The target was large ribosomal subunit protein uL18 from Verrucomicrobiota, possibly one domain of it.

Target sequence: MKLSKKKELSQKRRWRIRKKVNGTGDRPRVCVRFTNKNIHAQCIDDEKSHTLLGIATTHSDYKDILPNVGGAEKFGSAFGSKIKGAGVSSIVFDRAGRKYHGCVKAFADALRKEGLQF

Starting nanobody, numbered sequentially along the chain: DVQLVESGGGLVHPGGSLRLSCAASGRTDSIYSMGWFRQAPGKDREFVAAIAWDGGNTYYADSVQGRFTISRDNDKNSVYLQMNSLKPEDTAVYYCAANDFTYLGPAEELYKYWGRGTQVTVSS

Folding the sequences together gives this model.
Amino acid sequence: MKLSKKKELSQKRRWRIRKKVNGTGDRPRVCVRFTNKNIHAQCIDDEKSHTLLGIATTHSDYKDILPNVGGAEKFGSAFGSKIKGAGVSSIVFDRAGRKYHGCVKAFADALRKEGLQF
Amino acid sequence: DVQLVESGGGLVHPGGSLRLSCAASGRTDSIYSMGWFRQAPGKDREFVAAIAWDGGNTYYADSVQGRFTISRDNDKNSVYLQMNSLKPEDTAVYYCAANDFTYLGPAEELYKYWGRGTQVTVSS
Repeated sequence: MKLSKKKELSQKRRWRIRKKVNGTGDRPRVCVRFTNKNIHAQCIDDEKSHTLLGIATTHSDYKDILPNVGGAEKFGSAFGSKIKGAGVSSIVFDRAGRKYHGCVKAFADALRKEGLQF
Repeated sequence: DVQLVESGGGLVHPGGSLRLSCAASGRTDSIYSMGWFRQAPGKDREFVAAIAWDGGNTYYADSVQGRFTISRDNDKNSVYLQMNSLKPEDTAVYYCAANDFTYLGPAEELYKYWGRGTQVTVSS
């Protein structure tokens, strides 16, 4: 009973954590990467160590978006809208070690314009 | 447009296994994640599993973790759900869902495309 009881209690705790992520104001981490040709963005649930959302300019719907300030703004608006649609209103912005200027700033500003708090 | 068609449902005894398939057709180049939901009689639809089209990352509901395995075949534009150690509480209509962006989460309102469902019944 000791081992199976611990597993049962652990499963109940995971179920409660998953429910809070689904319906609460959890603060997932948003990470953006700019390469020479592309932009990649992810929204990561740190409690479950899983990517919740992801888009990239390698995807057909975004292939015309360039990795420049204007493109970062468009891409950030698109990603911000999807994050809001997932019921997320507050995030942790992870600039992946990059300085907060140019494309990274434009992307972050677009997320704020969509209503995300950070 | 994207259409999703589920198959492989049926009747199975407790402890048995079933493999569900979902074939995507139409604008399949716009699919970036796929998943499974289920709805038991009188209950809300609930998330089962999801898989990213690129890279193969997976995410499972706690109730099926370790028993169910989601997989994909990009050449056939298909996703599969291998269901092992089936229990009566797994009885439901199982729906395939897909998205035009990567999403590995339970919020059903974020899934853009849906199949019509396939019945799974686990009974003695």

Nothing here was measured; all structures and outcomes are computed predictions.

Under the Thr102Tyr mutation in the binder's CDR3 loop, interaction with the target was predicted to be strongly favoured over the starting design. Threonine had lain against target Gly54, sharing a backbone hydrogen bond with it. Tyrosine kept both contacts and spread along the same strand to Thr51, Leu52 and Leu53, while binder Ala107 met target Ala86. Glycine has no side chain, so it probably left room for a broad ring. This mutant became the reference.

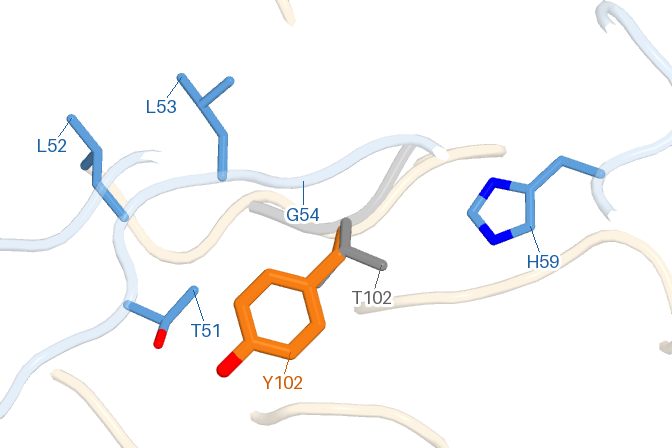
Thr102Tyr beside target Thr51 to Gly54 and His59, with the old side chain gray, the new one orange and target residues blue. The close-ups each come from a single predicted structure, whose polar contacts are dashed; a bond that most other predictions lack is treated as absent in the text.

Due to Phe101Tyr, also in CDR3, the modelled interaction was undermined. Phenylalanine had bridged the target's strand residue Ile55 and helix residue Lys82. Tyrosine touched both and added Leu53, but its polar hydroxyl may have been costly in these largely nonpolar surroundings. The reference kept Phe101.

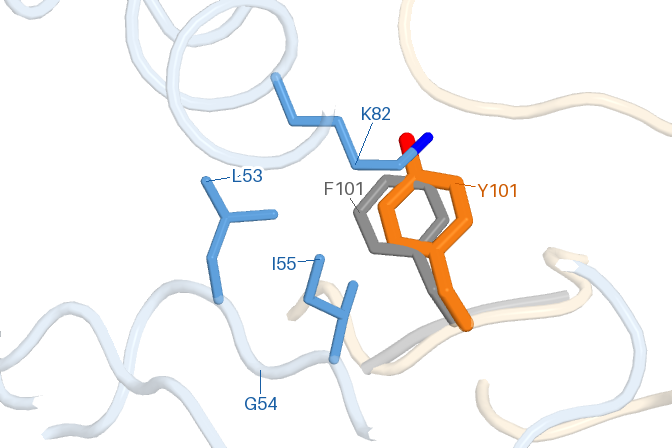
Phe101Tyr beside target Leu53, Gly54, Ile55 and Lys82.

With Tyr59Gln in CDR2, the nanobody ranked far below the reference in predicted binding. Tyrosine had rested against target His50, whereas the glutamine mutant could not be placed reliably and was dropped. A flexible amide was presumably a poor substitute for an aromatic ring against histidine.

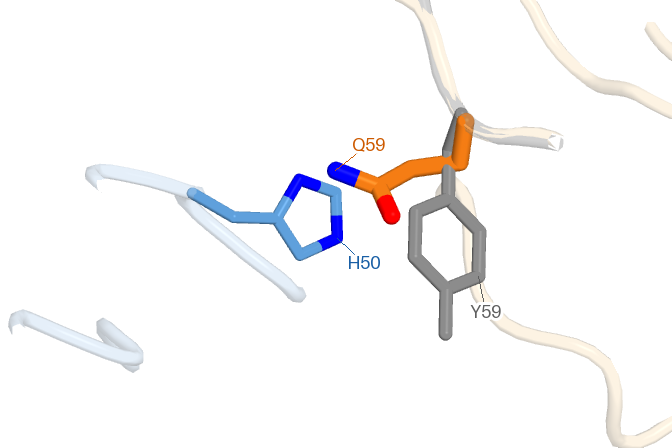
Tyr59Gln overlaid on the reference pose beside target His50.

For the CDR3 mutant Pro106Ser, computed target affinity was higher than for the reference. Neither residue touched the target consistently, so the contacts did not explain the gain. Serine allows more backbone freedom than proline and may have helped the loop settle. The new reference carried Thr102Tyr and Pro106Ser.

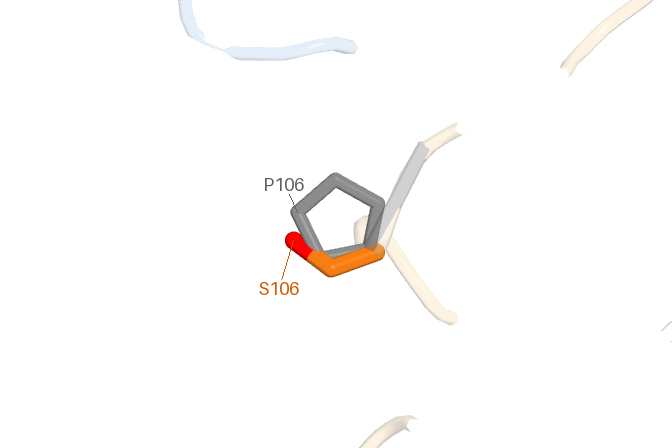
Pro106Ser, with no target residue near enough to draw.

As for Tyr102Phe, this mutant was predicted to bind much more loosely. Tyrosine had covered target Thr51, Leu53 and Gly54, with a backbone hydrogen bond to Gly54. Removing only its hydroxyl left no dependable binding arrangement. The hydroxyl therefore seemed important, although no specific contact showed why. Tyr102 stayed.

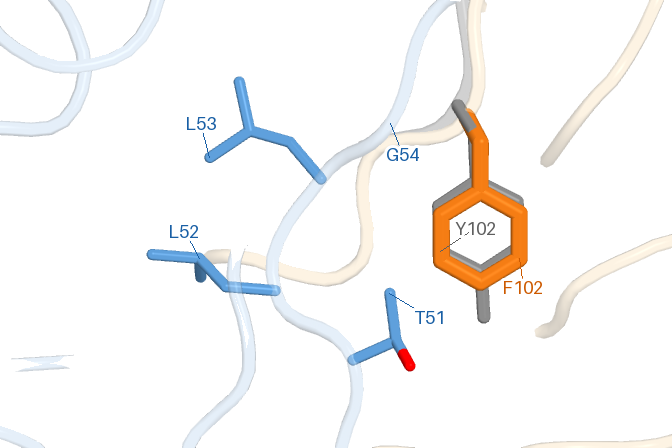
Tyr102Phe beside target Thr51 to Gly54.

Under Phe101Tyr, now tried alongside Ser106, the predicted interaction was disfavoured. Tyrosine again added target Leu53 to the contacts with Ile55 and Lys82, and binder Lys112 formed a salt bridge with target Asp61. The extra contacts apparently did not repay the cost of accommodating the hydroxyl, and the reference stood.

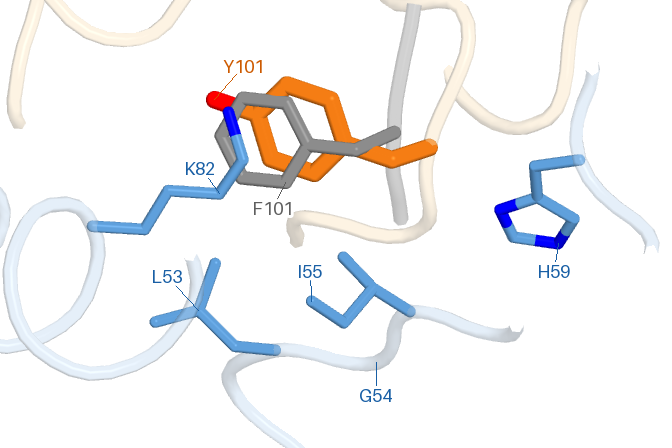
Phe101Tyr beside target Leu53 to Ile55, His59 and Lys82.

Due to Phe101Ser, the computed interaction was severely undermined. The ring that had spanned target Ile55 and Lys82 was gone, and no convincing complex emerged. Serine was probably too short and too polar to cover that patch, and it was not kept.

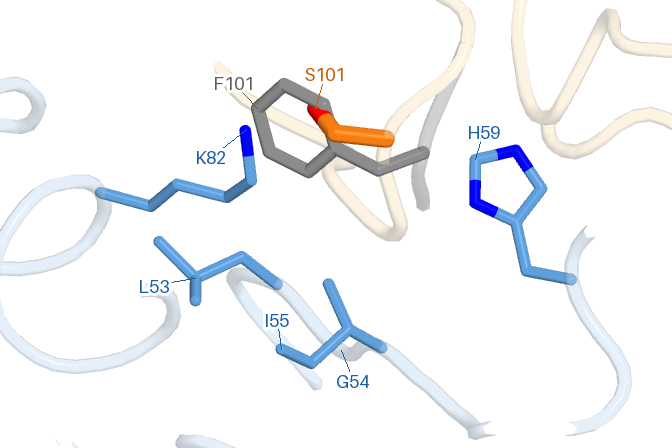
Phe101Ser overlaid on the reference pose near target Leu53, Ile55 and Lys82.

With Tyr103Trp in CDR3, the binder was expected to rank far below the reference. Tyrosine had sat between the target's strand residues Leu52 and Leu53 and helix residue Ala86. The mutant's placement was uncertain, perhaps because the larger double ring did not fit this space. Tyr103 was retained.

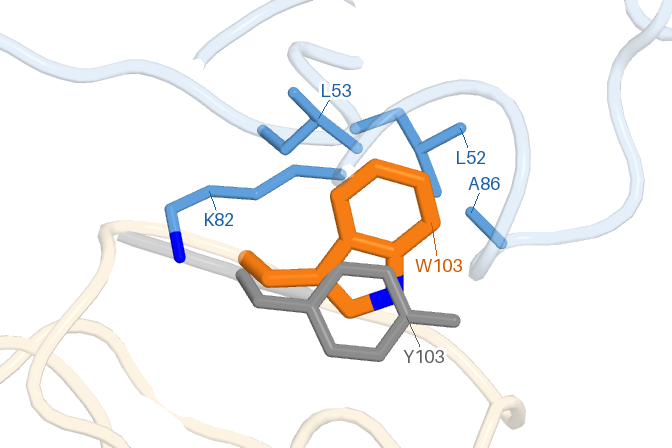
Tyr103Trp overlaid on the reference pose near target Leu52, Leu53, Lys82 and Ala86.

For the mutant combining Asp54Ser in CDR2 with Tyr102Ile and Glu109Lys in CDR3, predicted affinity was lower. Isoleucine preserved the packing and backbone hydrogen bond at target Gly54 but lost Thr51 and Leu53, while binder Phe101 picked up Leu53. Binder position 54 had no lasting contact before or after. Lys109 grazed target Gly85, where glutamate had held no stable contact. Reduced strand coverage was a plausible cause, though this mutant alone could not separate the mutations. None was kept.

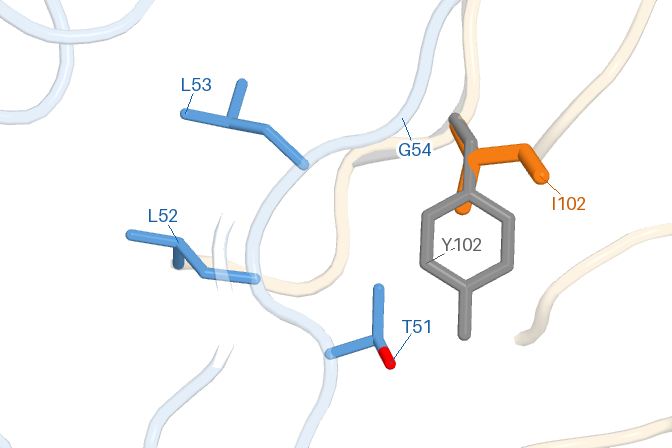
Tyr102Ile beside target Thr51 to Gly54.

As for Ala107Phe in CDR3, the mutant was modelled as binding far more loosely. Alanine had fitted against target Ala86, and phenylalanine reached both Ala86 and Gly87, while binder Tyr102 regained target Leu52. Despite the added contacts, the bulky ring may have crowded the end of the helix. Ala107 stayed.

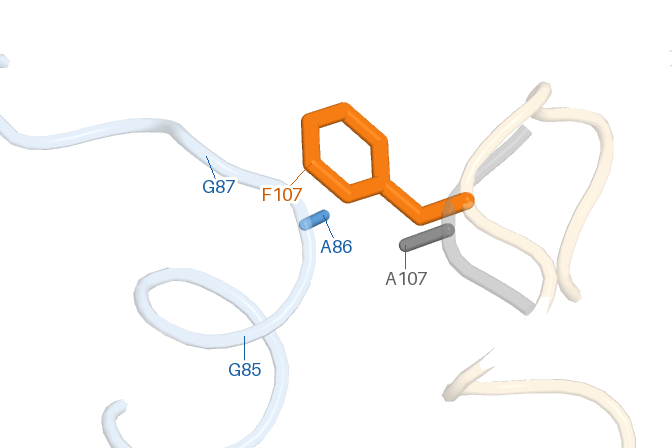
Ala107Phe beside target Gly85, Ala86 and Gly87.

Under Arg27Leu in CDR1 together with Tyr103Lys and Glu109Ala, the predicted interaction was strongly disfavoured. The mutant had no trustworthy position on the target and was discarded. Of the replaced residues, only Tyr103 had made persistent contacts, with target Leu52, Leu53 and Ala86. A charge in that hydrophobic patch was the likeliest problem, but its effect was not isolated.

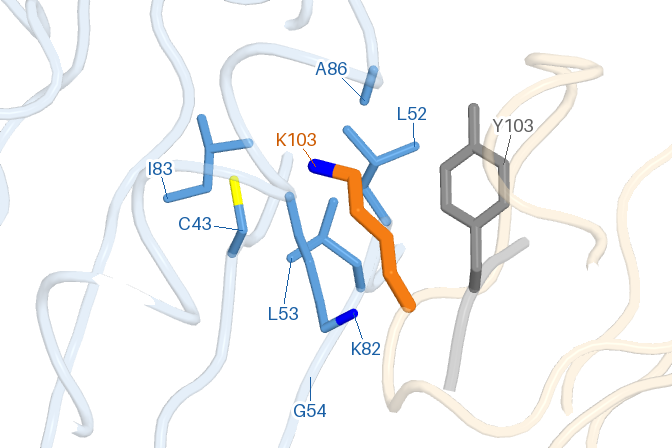
Tyr103Lys overlaid on the reference pose near target Leu52, Leu53, Ile83 and Ala86.

Due to Tyr102Ile alone, the modelled interaction was greatly weakened, and the reference stood. Isoleucine held on to target Gly54, including the backbone bond, but traded Thr51 and Leu53 for His59. Binder Tyr32 gained a hydrogen bond to the backbone of target Ser60, and binder Phe101 reached target Leu53. These gains apparently could not replace a tyrosine lying along the strand. The milder loss in the earlier combination suggested that Asp54Ser, Glu109Lys or both had partly compensated.

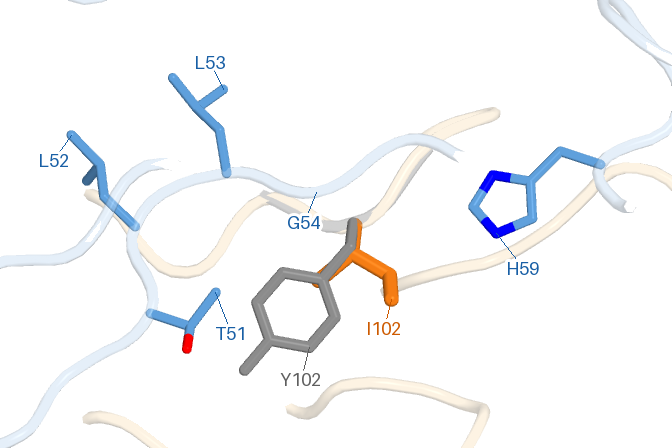
Tyr102Ile beside target Thr51 to Gly54 and His59.

With Phe101Tyr, Tyr102Leu and Leu110Phe, all in CDR3, predicted binding fell far below that of the reference. The original residues had covered the target's strand and helix, with Leu110 against target Gly85 and Ala86. No reliable arrangement replaced those contacts. Losing Tyr102 could have been enough, so the effect of Leu110Phe remained unknown. The set was dropped.

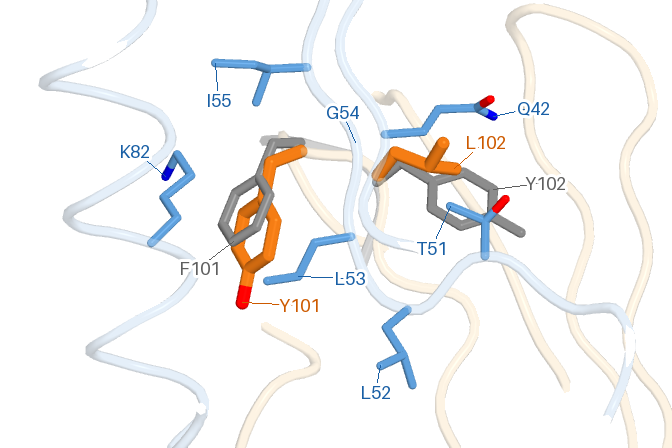
Tyr102Leu and Phe101Tyr near target Thr51 to Ile55 and Lys82.

For Tyr59Gln, repeated with Ser106 present, computed affinity was again much lower. The tyrosine's contact with target His50 gave way to a poorly defined complex, supporting the idea that this ring was an anchor outside CDR3. Tyr59 remained.

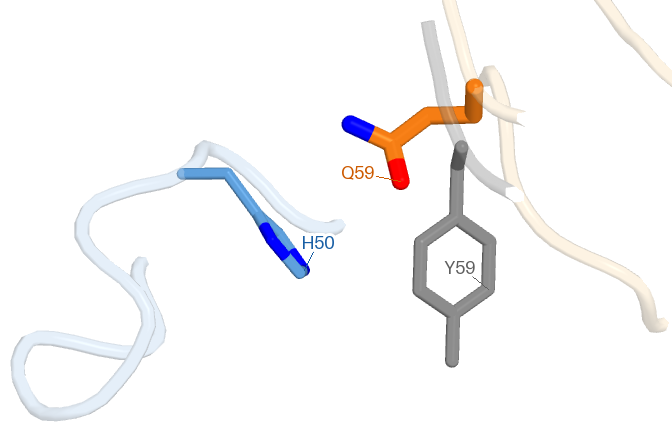
Tyr59Gln beside target His50.

As for Tyr102Gln, Tyr103Gln and Glu109Leu together, the mutant was expected to bind much more loosely. The tyrosines had covered target Thr51 to Gly54 and Ala86, while Glu109 had no regular partner. The mutant could not be positioned with confidence and was set aside. Polar, flexible glutamines probably matched this surface poorly, though no single mutation could be blamed.

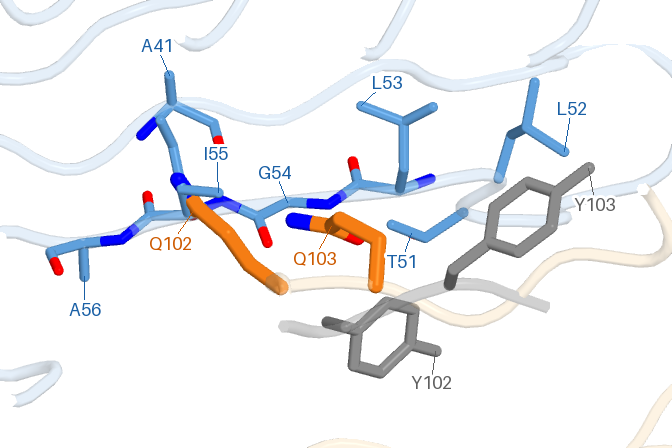
Tyr102Gln and Tyr103Gln overlaid on the reference pose near target Thr51 to Ala56.

Under Phe101Glu, interaction with the target was predicted to be heavily disfavoured. Phenylalanine's contacts with target Ile55 and Lys82 gave way to an uncertain binding mode. Glutamate can pair with lysine, but this site seemed to need a ring against the isoleucine and the lysine's hydrocarbon stem. The reference was unchanged.

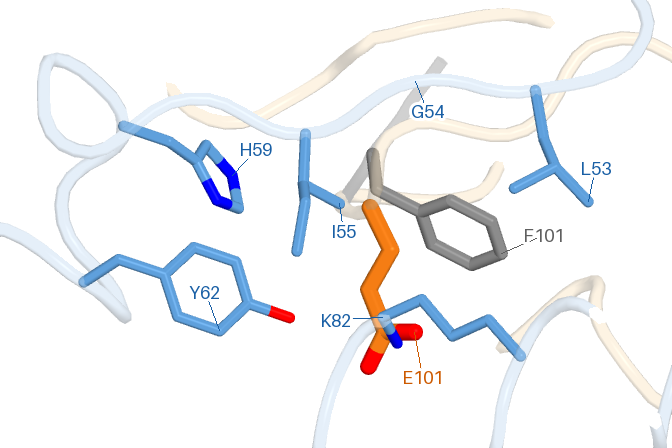
Phe101Glu overlaid on the reference pose near target Leu53, Ile55, Tyr62 and Lys82.

Due to Tyr32Asn in CDR1 combined with Phe101Tyr and Glu109Lys, the predicted interaction was reinforced. Tyr32 had leaned on target His59; asparagine made no lasting contact, and binder Asp100 gained a hydrogen bond to that histidine. Tyr101 added target Leu53 to Ile55 and Lys82. Unlike glutamate, Lys109 settled against target Gly85, near a helix C-terminus, where positive charge is often favourable. Since Phe101Tyr alone had twice scored worse, its companions probably outweighed or removed its cost, but neither was tested singly. All three were carried forward.

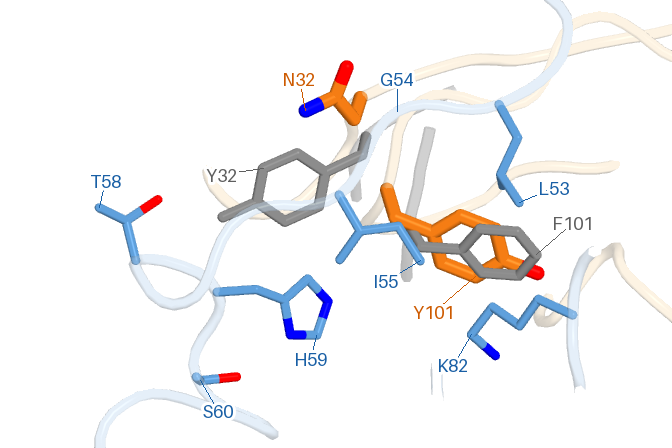
Phe101Tyr and Tyr32Asn near target Leu53, Ile55, His59 and Lys82.

That mutant was the best design overall, with predicted binding far above the start. It carried Tyr32Asn, Phe101Tyr, Thr102Tyr, Pro106Ser and Glu109Lys, and its interface was modelled with confidence.

Final sequence: DVQLVESGGGLVHPGGSLRLSCAASGRTDSINSMGWFRQAPGKDREFVAAIAWDGGNTYYADSVQGRFTISRDNDKNSVYLQMNSLKPEDTAVYYCAANDYYYLGSAEKLYKYWGRGTQVTVSS

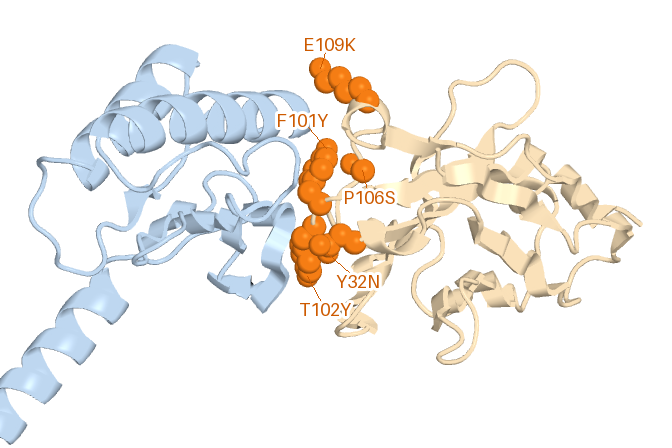
The final complex, with the target pale blue, the binder pale orange and side chains that differ from the start as orange spheres.

The predictions favoured a binder whose CDR3 paired with the target's strand, through backbone hydrogen bonds from binder Tyr102 to target Gly54 and from binder Leu104 to target Leu52. Three aromatic residues supplied much of the packing. Position 101 needed a ring against target Ile55 and Lys82, with phenylalanine preferred in direct comparisons and tyrosine accepted alongside Asn32 and Lys109. Tyrosine was the best residue tried at both 102, over the strand, and 103, between strand and helix.

Around this core, the predictions favoured binder Tyr59 against target His50 and a small Ala107 against target Ala86, with serine preferred to proline at binder position 106. The best design also placed Lys109 and Leu110 against the end of the target helix and bonded Asp100 to target His59, though their separate contributions were untested. The changes to avoid were small polar or acidic residues at 101, replacement of the tyrosines at 59, 102 or 103, and a bulky ring at 107. Extra contacts alone did not ensure better predicted binding.